A nanobody against ribosomal protein uL10

The target was large ribosomal subunit protein uL10 from Desulfotalea psychrophila: MNRDDKAALVSQLNDSFGRAKLSVVADYCGLKVSELQQIRIELKGCDSEIRVAKNTLLKRAADGTGTAVLADDFTGTTAVITSYSDPVGPAKVLTQFAGGHEKFVIRSAALEGEKIGVDRLEALAKLPSREVLLGQLLSTWNNVPTGLVRVLSGVPRTFVYGLQALKDQKEQEGK

The starting nanobody, numbered sequentially along its chain, was: EVQLVESGGGLVQAGGSLRLSCVASGIFSDDLLMAWYRQPPGNERDWVATIFDDETDYADSVKGRFTVSRDNAKNTLYLQMNSLEPEDTATYYCWDFFFNIWGQGTLVTVSS

Predicted starting complex, target first:
């Protein structure tokens, strides 16, 4: 019974880690359960989940996934956030929440399997959403601002390549 | 797929005791963060107690009077409530953080 339940939890977590485009490890020591529920509601708005489980289960579940690079950070009072679509939204939510709650401390993150620090997560949080970026590109047909390109360097390659391809297509159609 | 069912509520005199039960169907493990909440009549749902692994935590208003525990063999979370006071009157809910599911609640009424 207990072994079957633990295996089921590991399987559900492994599926989540396998699908996640962004995974974040945070310390929530001293944070109230109501505050954990608050961040969960905010993360749900950007296709993201927050989970608390024993570190040994988290380590087992991360194996074979892009989240495995965070295994050494599964220590102490650990919460794990997984995001399944645009990583900018959850990056904004997490960095704003951490700024307002001293007891919620972001340790590290994995973006498409690459381990990144808090500074890169904060840079990601400052990017416009995918819809806003597409709107800005469509409204400025001739140029992509140089500053926007540098800020996008922290976004997944697939997302950046998609924006570039759309821009090229629209320039051709304008002729 | 996972469901929580509370029981054990009722009418009790001030100073009395009650033990609430929350039976889980489906996945249940001591690796999950679970909590008790209560909703006094006409008020919002307030946090009461949390259990994760062997660690417990309590709202200041219930410390020393309430004890949360679990029995993995019965897939049951318990709330032992002692020295009950009229302000403990509420509907008590069991909650699981991992699945974000609530039970239906069990009413506790403490008369003076």
């Amino acid at each position: 019974m207990n072994r079957d339940d633990k295996a089921a939890l590991v399987s559900q977590l492994n599926d989540s880690f396998g699908r996640a485009k962004l995974s974040v490890v945070a310390d929530y020591c001293g944070l109230k359960v109501s505050e954990l529920q608050q961040i969960r509601i905010e993360l749900k708005g950007c296709d993201s989940e927050i989970r608390v489980a024993k570190n040994t289960l988290l380590k087992r579940a991360a194996d074979g996934t892009g989240t495995a690079v965070l295994a050494d950070d599964f220590t102490g009072t650990t919460a794990v956030i997984t995001s399944y679509s645009d990583p900018v939204g959850p990056a904004k939510v997490l960095t704003q929440f951490a700024g307002g709650h001293e007891k919620f401390v972001i340790r590290s993150a994995a973006l498409e399997g690459e381990k990144i620090g808090v500074d890169r997560l904060e840079a990601l949080a400052k990017l416009p959403s995918r819809e806003v970026l597409l709107g800005q590109l469509l409204s400025t047909w001739n140029n992509v601002p140089t500053g926007l390109v540098r800020v996008l360097s922290g976004v997944p390659r697939t997302f950046v390549y998609g924006l570039q391809a759309l821009k090229d297509q629209k320039e051709q159609e304008g002729k | 797929e996972v469901q929580l069912v509370e029981s054990g509520g009722g009418l009790v005199q001030a100073g009395g005791s009650l033990r609430l039960s929350c039976v889980a169907s489906g996945i249940f493990s001591d690796d999950l963060l679970m909590a008790w909440y209560r909703q006094p009549p006409g008020n919002e749902r307030d946090w009461v107690a949390t259990i994760f692994d062997d660690e417990t935590d309590y709202a200041d208003s219930v410390k020393g009077r309430f004890t949360v525990s679990r029995d993995n063999a019965k897939n049951t979370l318990y709330l032992q409530m002692n020295s009950l006071e009229p302000e403990d009157t509420a509907t008590y809910y069991c909650w699981d953080f991992f699945f974000n599911i609530w039970g239906q609640g069990t009413l506790v009424t403490v008369s003076s």

All structures and binding effects described here were computed, and none was measured.

In the L32→I/L33→Y/E55→N variant, the predicted bond with the target was far weaker than in the parent, the starting nanobody. In the binder's CDR1, L32 had grazed target L9, and L33 had grazed target V33, L36 and V52, while E55 in CDR2 had no consistent partner. The variant could not be placed reliably on the target, and no single swap could be blamed.

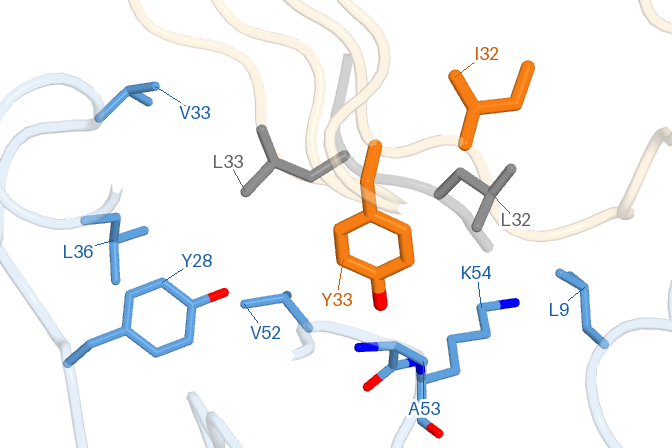
L33→Y and L32→I are overlaid on the parent's pose, with old side chains gray, new ones orange and target residues, including L9, V33, L36 and V52, blue. In every panel, a dashed line is a polar contact in that particular model; the description keeps to bonds found in a majority of the models.

Modelled engagement of the target by the F28→V/L33→Y variant waned sharply. Binder F28 had only brushed target D5, and binder L33 had sat loosely against the aliphatic patch of target V33, L36 and V52. Again no dependable complex emerged, which cast suspicion on the shared tyrosine.

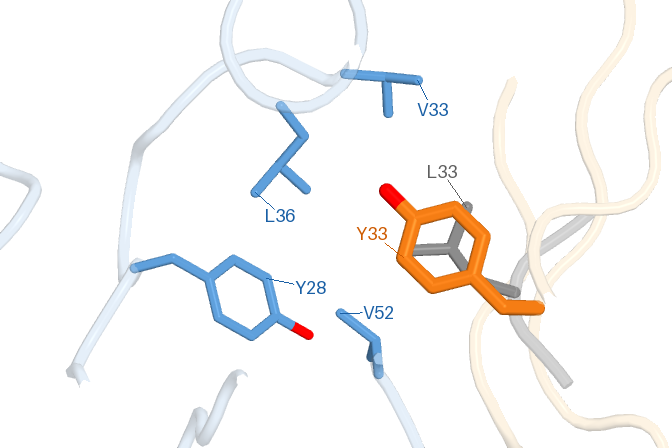
L33→Y is laid onto the parent's pose beside target Y28, V33, L36 and V52.

Where F28→V was made alone, the binder's predicted affinity was essentially preserved. The valine rested against target D5 and K6, more contact than the ring had made, but binder I27 lost its hold on target A8. Gain and loss may have cancelled, and the parent stayed.

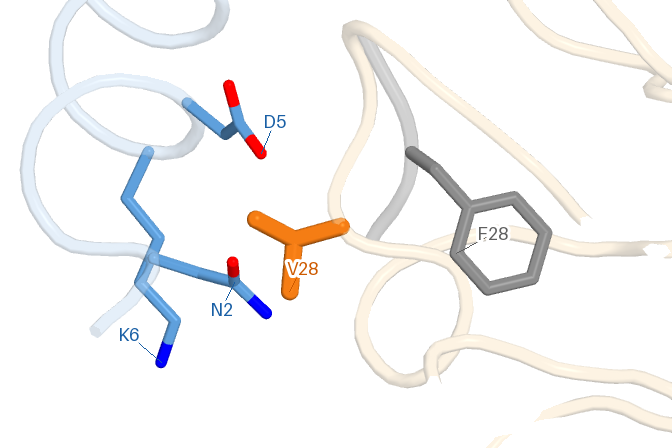
F28→V is shown with target N2, D5 and K6.

In the L33→Y variant, the computed bond was far weaker than in the parent. The leucine's light contacts gave way to no credible binding mode, so this swap was enough to account for both earlier losses. Presumably this parent's CDR1 could not seat a large, rigid ring against target V33, L36 and V52.

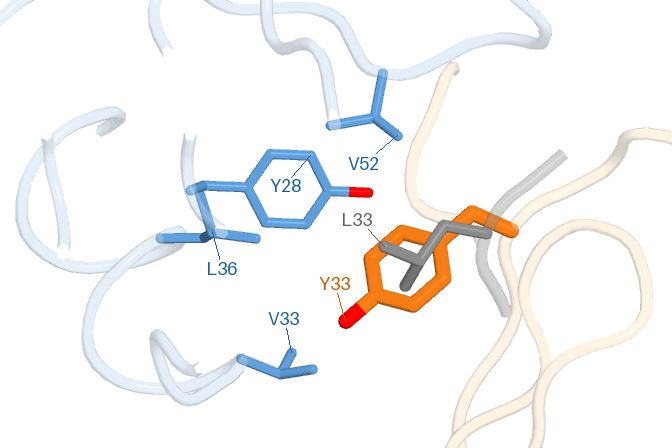
The lone L33→Y swap is superimposed on the parent's pose near target V33, L36 and V52.

Predicted engagement by the T50→W/F52→S/F98→E variant waned. In the binder's CDR2, T50 had leaned on target V33 and F52 on target V52, while F98 in CDR3 had lain against target L9, L13 and R51. The variant's position was uncertain. Added bulk at 50, a lost ring at 52 or a carboxylate beside two leucines could each have been costly.

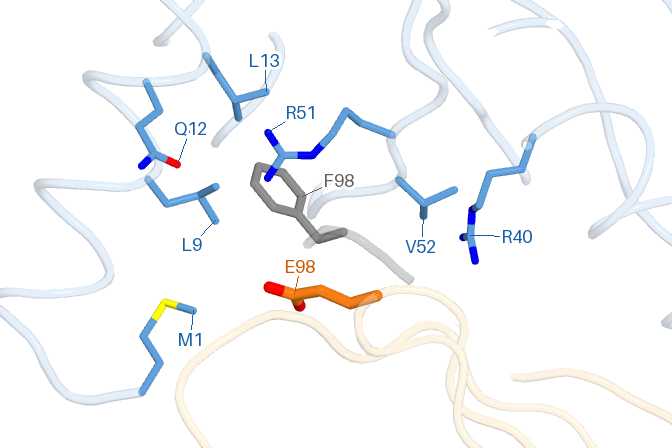
F98→E is shown with target residues including L9, L13 and R51.

Where I27→V/S29→I was made, predicted affinity climbed steeply, and this variant became the parent. Binder I27 had packed against target A8 and L9, whereas the valine only skimmed target D5 and L9. Binder S29 had brushed target K6 and L9, and the isoleucine found no steady partner. Nearby, binder F28 gained packing against target K6, while binder D31 lost its packing against target K54. These contacts did not explain so large a gain; perhaps the swaps favored a better loop conformation.

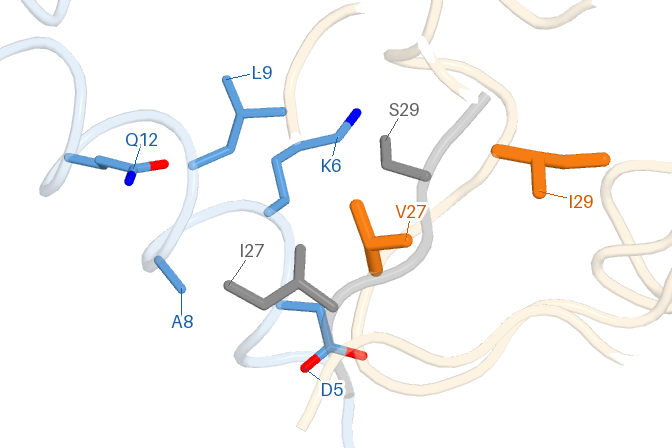
I27→V and S29→I are shown with target D5, K6, A8 and L9.

In the L32→A variant, the modelled bond was far weaker than in the new parent. Binder L32 had scarcely reached target L9, yet trimming it to a methyl left no convincing complex. Its bulk may have mattered more for supporting CDR1 than for touching the target.

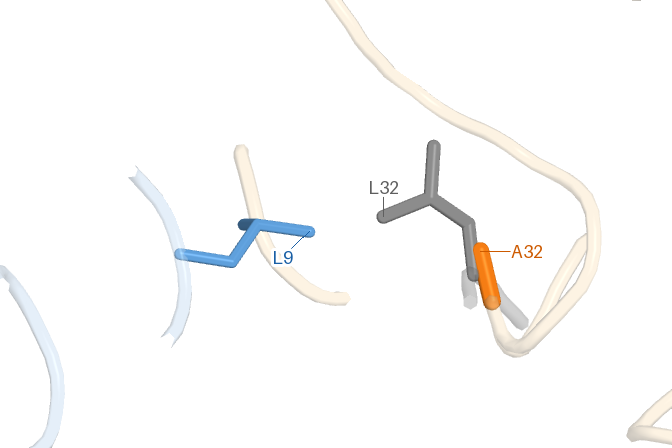
L32→A is shown beside target L9.

Computed engagement by the F28→A/D31→F variant waned. The alanine touched target M1 in place of D5 and K6. Binder F31 spread across target K6, L9, K54 and L57, but the salt bridge from binder D31 to target K6 was gone, as was one from binder D30 to target K54. Broader packing apparently did not repay the lost charge pairs, although removing the ring at 28 may also have hurt.

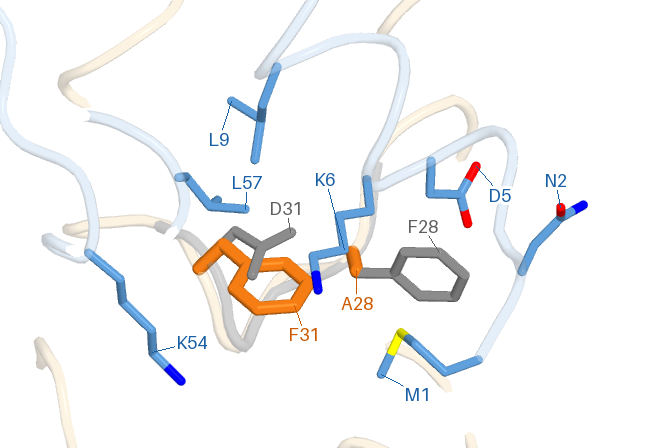
D31→F and F28→A are shown with target residues including M1, K6, K54 and L57.

Where F98→K was made, expected affinity fell a long way. The binder's ring had covered target L9, L13 and R51, and with lysine there the nanobody found no settled position. A positive charge was probably a poor match for two leucines and an arginine.

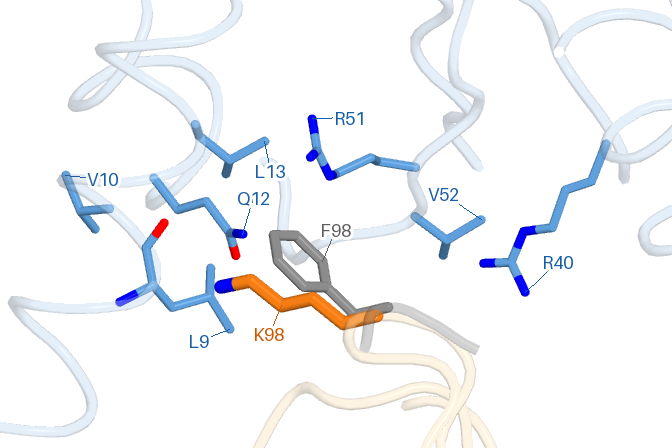
F98→K is overlaid on the parent's pose near target L9, L13 and R51.

In the G26→S/F28→V/L32→I variant, the predicted bond was stronger than in the parent, and all three swaps were carried forward. Binder S26 brushed target A8 as well as D5, binder V28 added target M1 to the contacts with D5 and K6, and binder I32 grazed target V52 as well as L9. A hydrogen bond also formed between the backbones of binder D31 and target K54. This suggested a subtly reseated loop, though no one swap could take the credit.

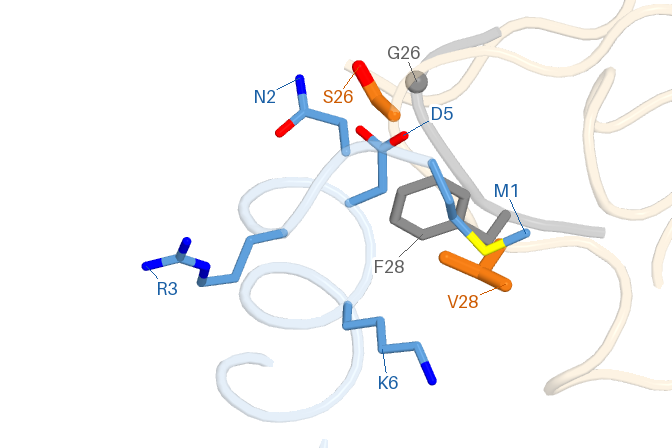
F28→V and G26→S are shown with target M1, N2, D5 and K6.

Modelled engagement by the L33→Y variant of this parent intensified, and it became the parent in turn. Where leucine had hardly reached target V33, L36 and V52, tyrosine packed against them, although the backbone hydrogen bond from binder D31 to target K54 was lost. The swap that had been so damaging earlier now helped, plausibly because the altered CDR1 presented the ring differently. It had already fared badly alongside F28→V, and alongside L32→I/E55→N, so the enabling change could not be singled out.

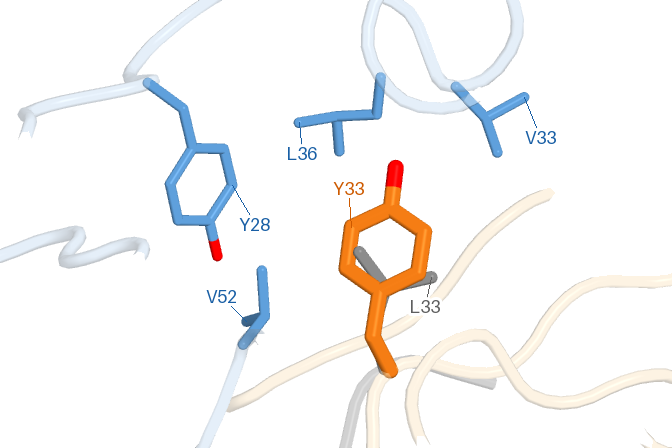
L33→Y is shown with target Y28, V33, L36 and V52.

Where V27→K/F52→Y was made, computed affinity dropped sharply. Binder V27 had only skimmed target D5, but binder F52 had lain along the target loop of V52, A53 and K54. No trustworthy arrangement remained. The added hydroxyl may have crowded that loop, or the lysine may have disturbed CDR1.

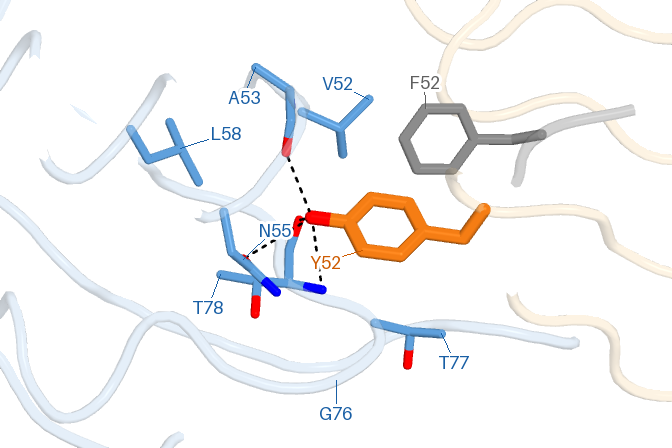
F52→Y is shown with target residues including V52, A53 and N55.

In the V28→Y/Y33→S variant, the predicted bond was far weaker than in the parent. Binder V28 had rested on target N2 and K6, and binder Y33 on target V33, L36 and V52; the variant had no well-defined placement. A small, polar serine would likely leave that hydrophobic patch uncovered, though the tyrosine at 28 could have contributed.

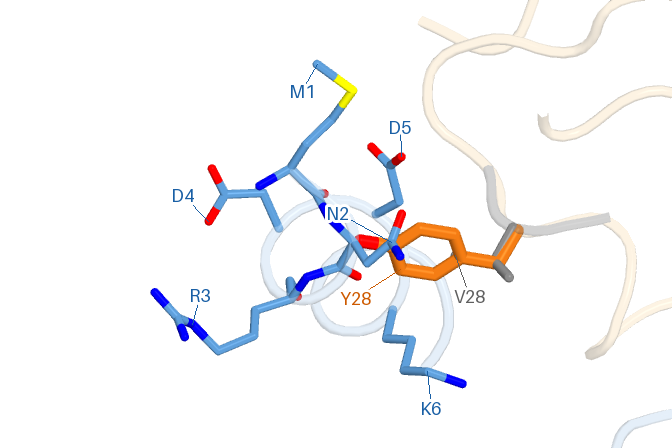
V28→Y is laid onto the parent's pose beside target M1 through K6.

Computed engagement by the S26→G variant persisted about unchanged. Either binder residue merely grazed target D5, which suggested that the serine added little by this stage. The parent kept S26.

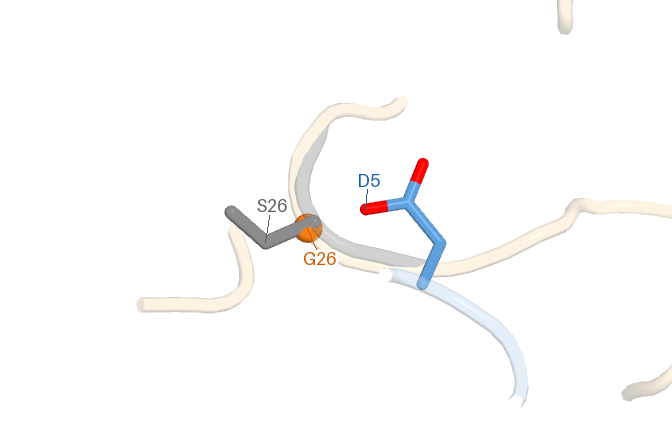
S26→G is shown beside target D5.

Where D30→T/D31→T was made, predicted affinity fell steeply. Binder D30 had formed a salt bridge with target K54, and binder D31 had formed one with target K6 while touching target L57. The variant could not be positioned with confidence, most likely because neutral threonines could not replace those charge pairs.

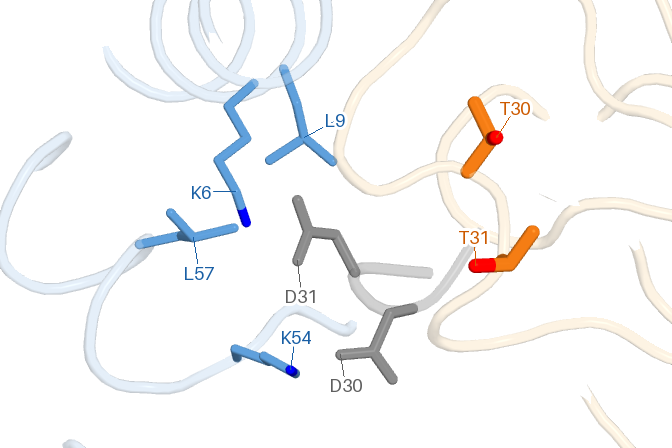
D31→T and D30→T are overlaid on the parent's pose with target K6, L9, K54 and L57.

The best design overall, predicted to bind far better than the start, carried G26→S/I27→V/F28→V/S29→I/L32→I/L33→Y, all in CDR1: EVQLVESGGGLVQAGGSLRLSCVASSVVIDDIYMAWYRQPPGNERDWVATIFDDETDYADSVKGRFTVSRDNAKNTLYLQMNSLEPEDTATYYCWDFFFNIWGQGTLVTVSS

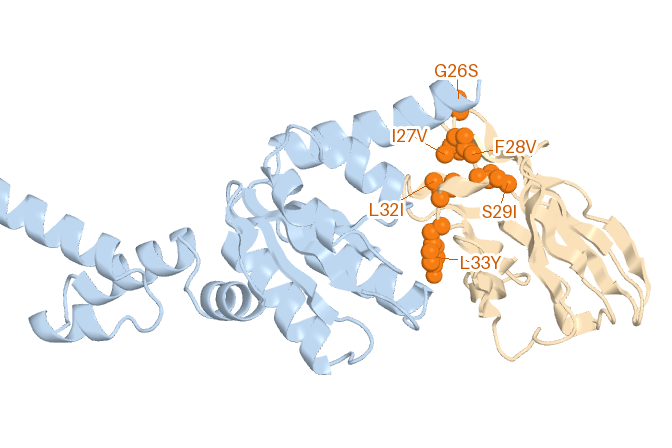
The whole final complex is shown with the target pale blue, the binder pale orange and the side chains that differ from the start as orange spheres.

In this confidently modelled complex, the predictions favored aromatic side chains over the target's hydrophobic surface. In the binder's CDR3, F97 lay against target L36, Q37, R40, I50, R51 and V52, with a backbone hydrogen bond to R40, which binder N100 also touched. Binder F98 covered target L9, L13 and R51, and binder F99 met target L9 and Q12. Binder Y33, W47, T50 and W95 gathered around target V33, while binder F52 lined target V52 through K54. The predictions also favored acids opposite the target's lysines, pairing binder D30, D31 and D57 with target K54, K6 and K32, respectively.

Within CDR1, they favored a bulky aliphatic residue at 32 and valine at 27 together with isoleucine at 29, and accepted serine or glycine at 26 and valine or phenylalanine at 28. They went against a charge at binder position 98, removal of the CDR1 aspartates and alanine at 32, and against both variants that replaced binder F52, though neither isolated it. Tyrosine at 33 was favored only once the surrounding loop had changed, so a swap rejected in one parent could still merit a test in another.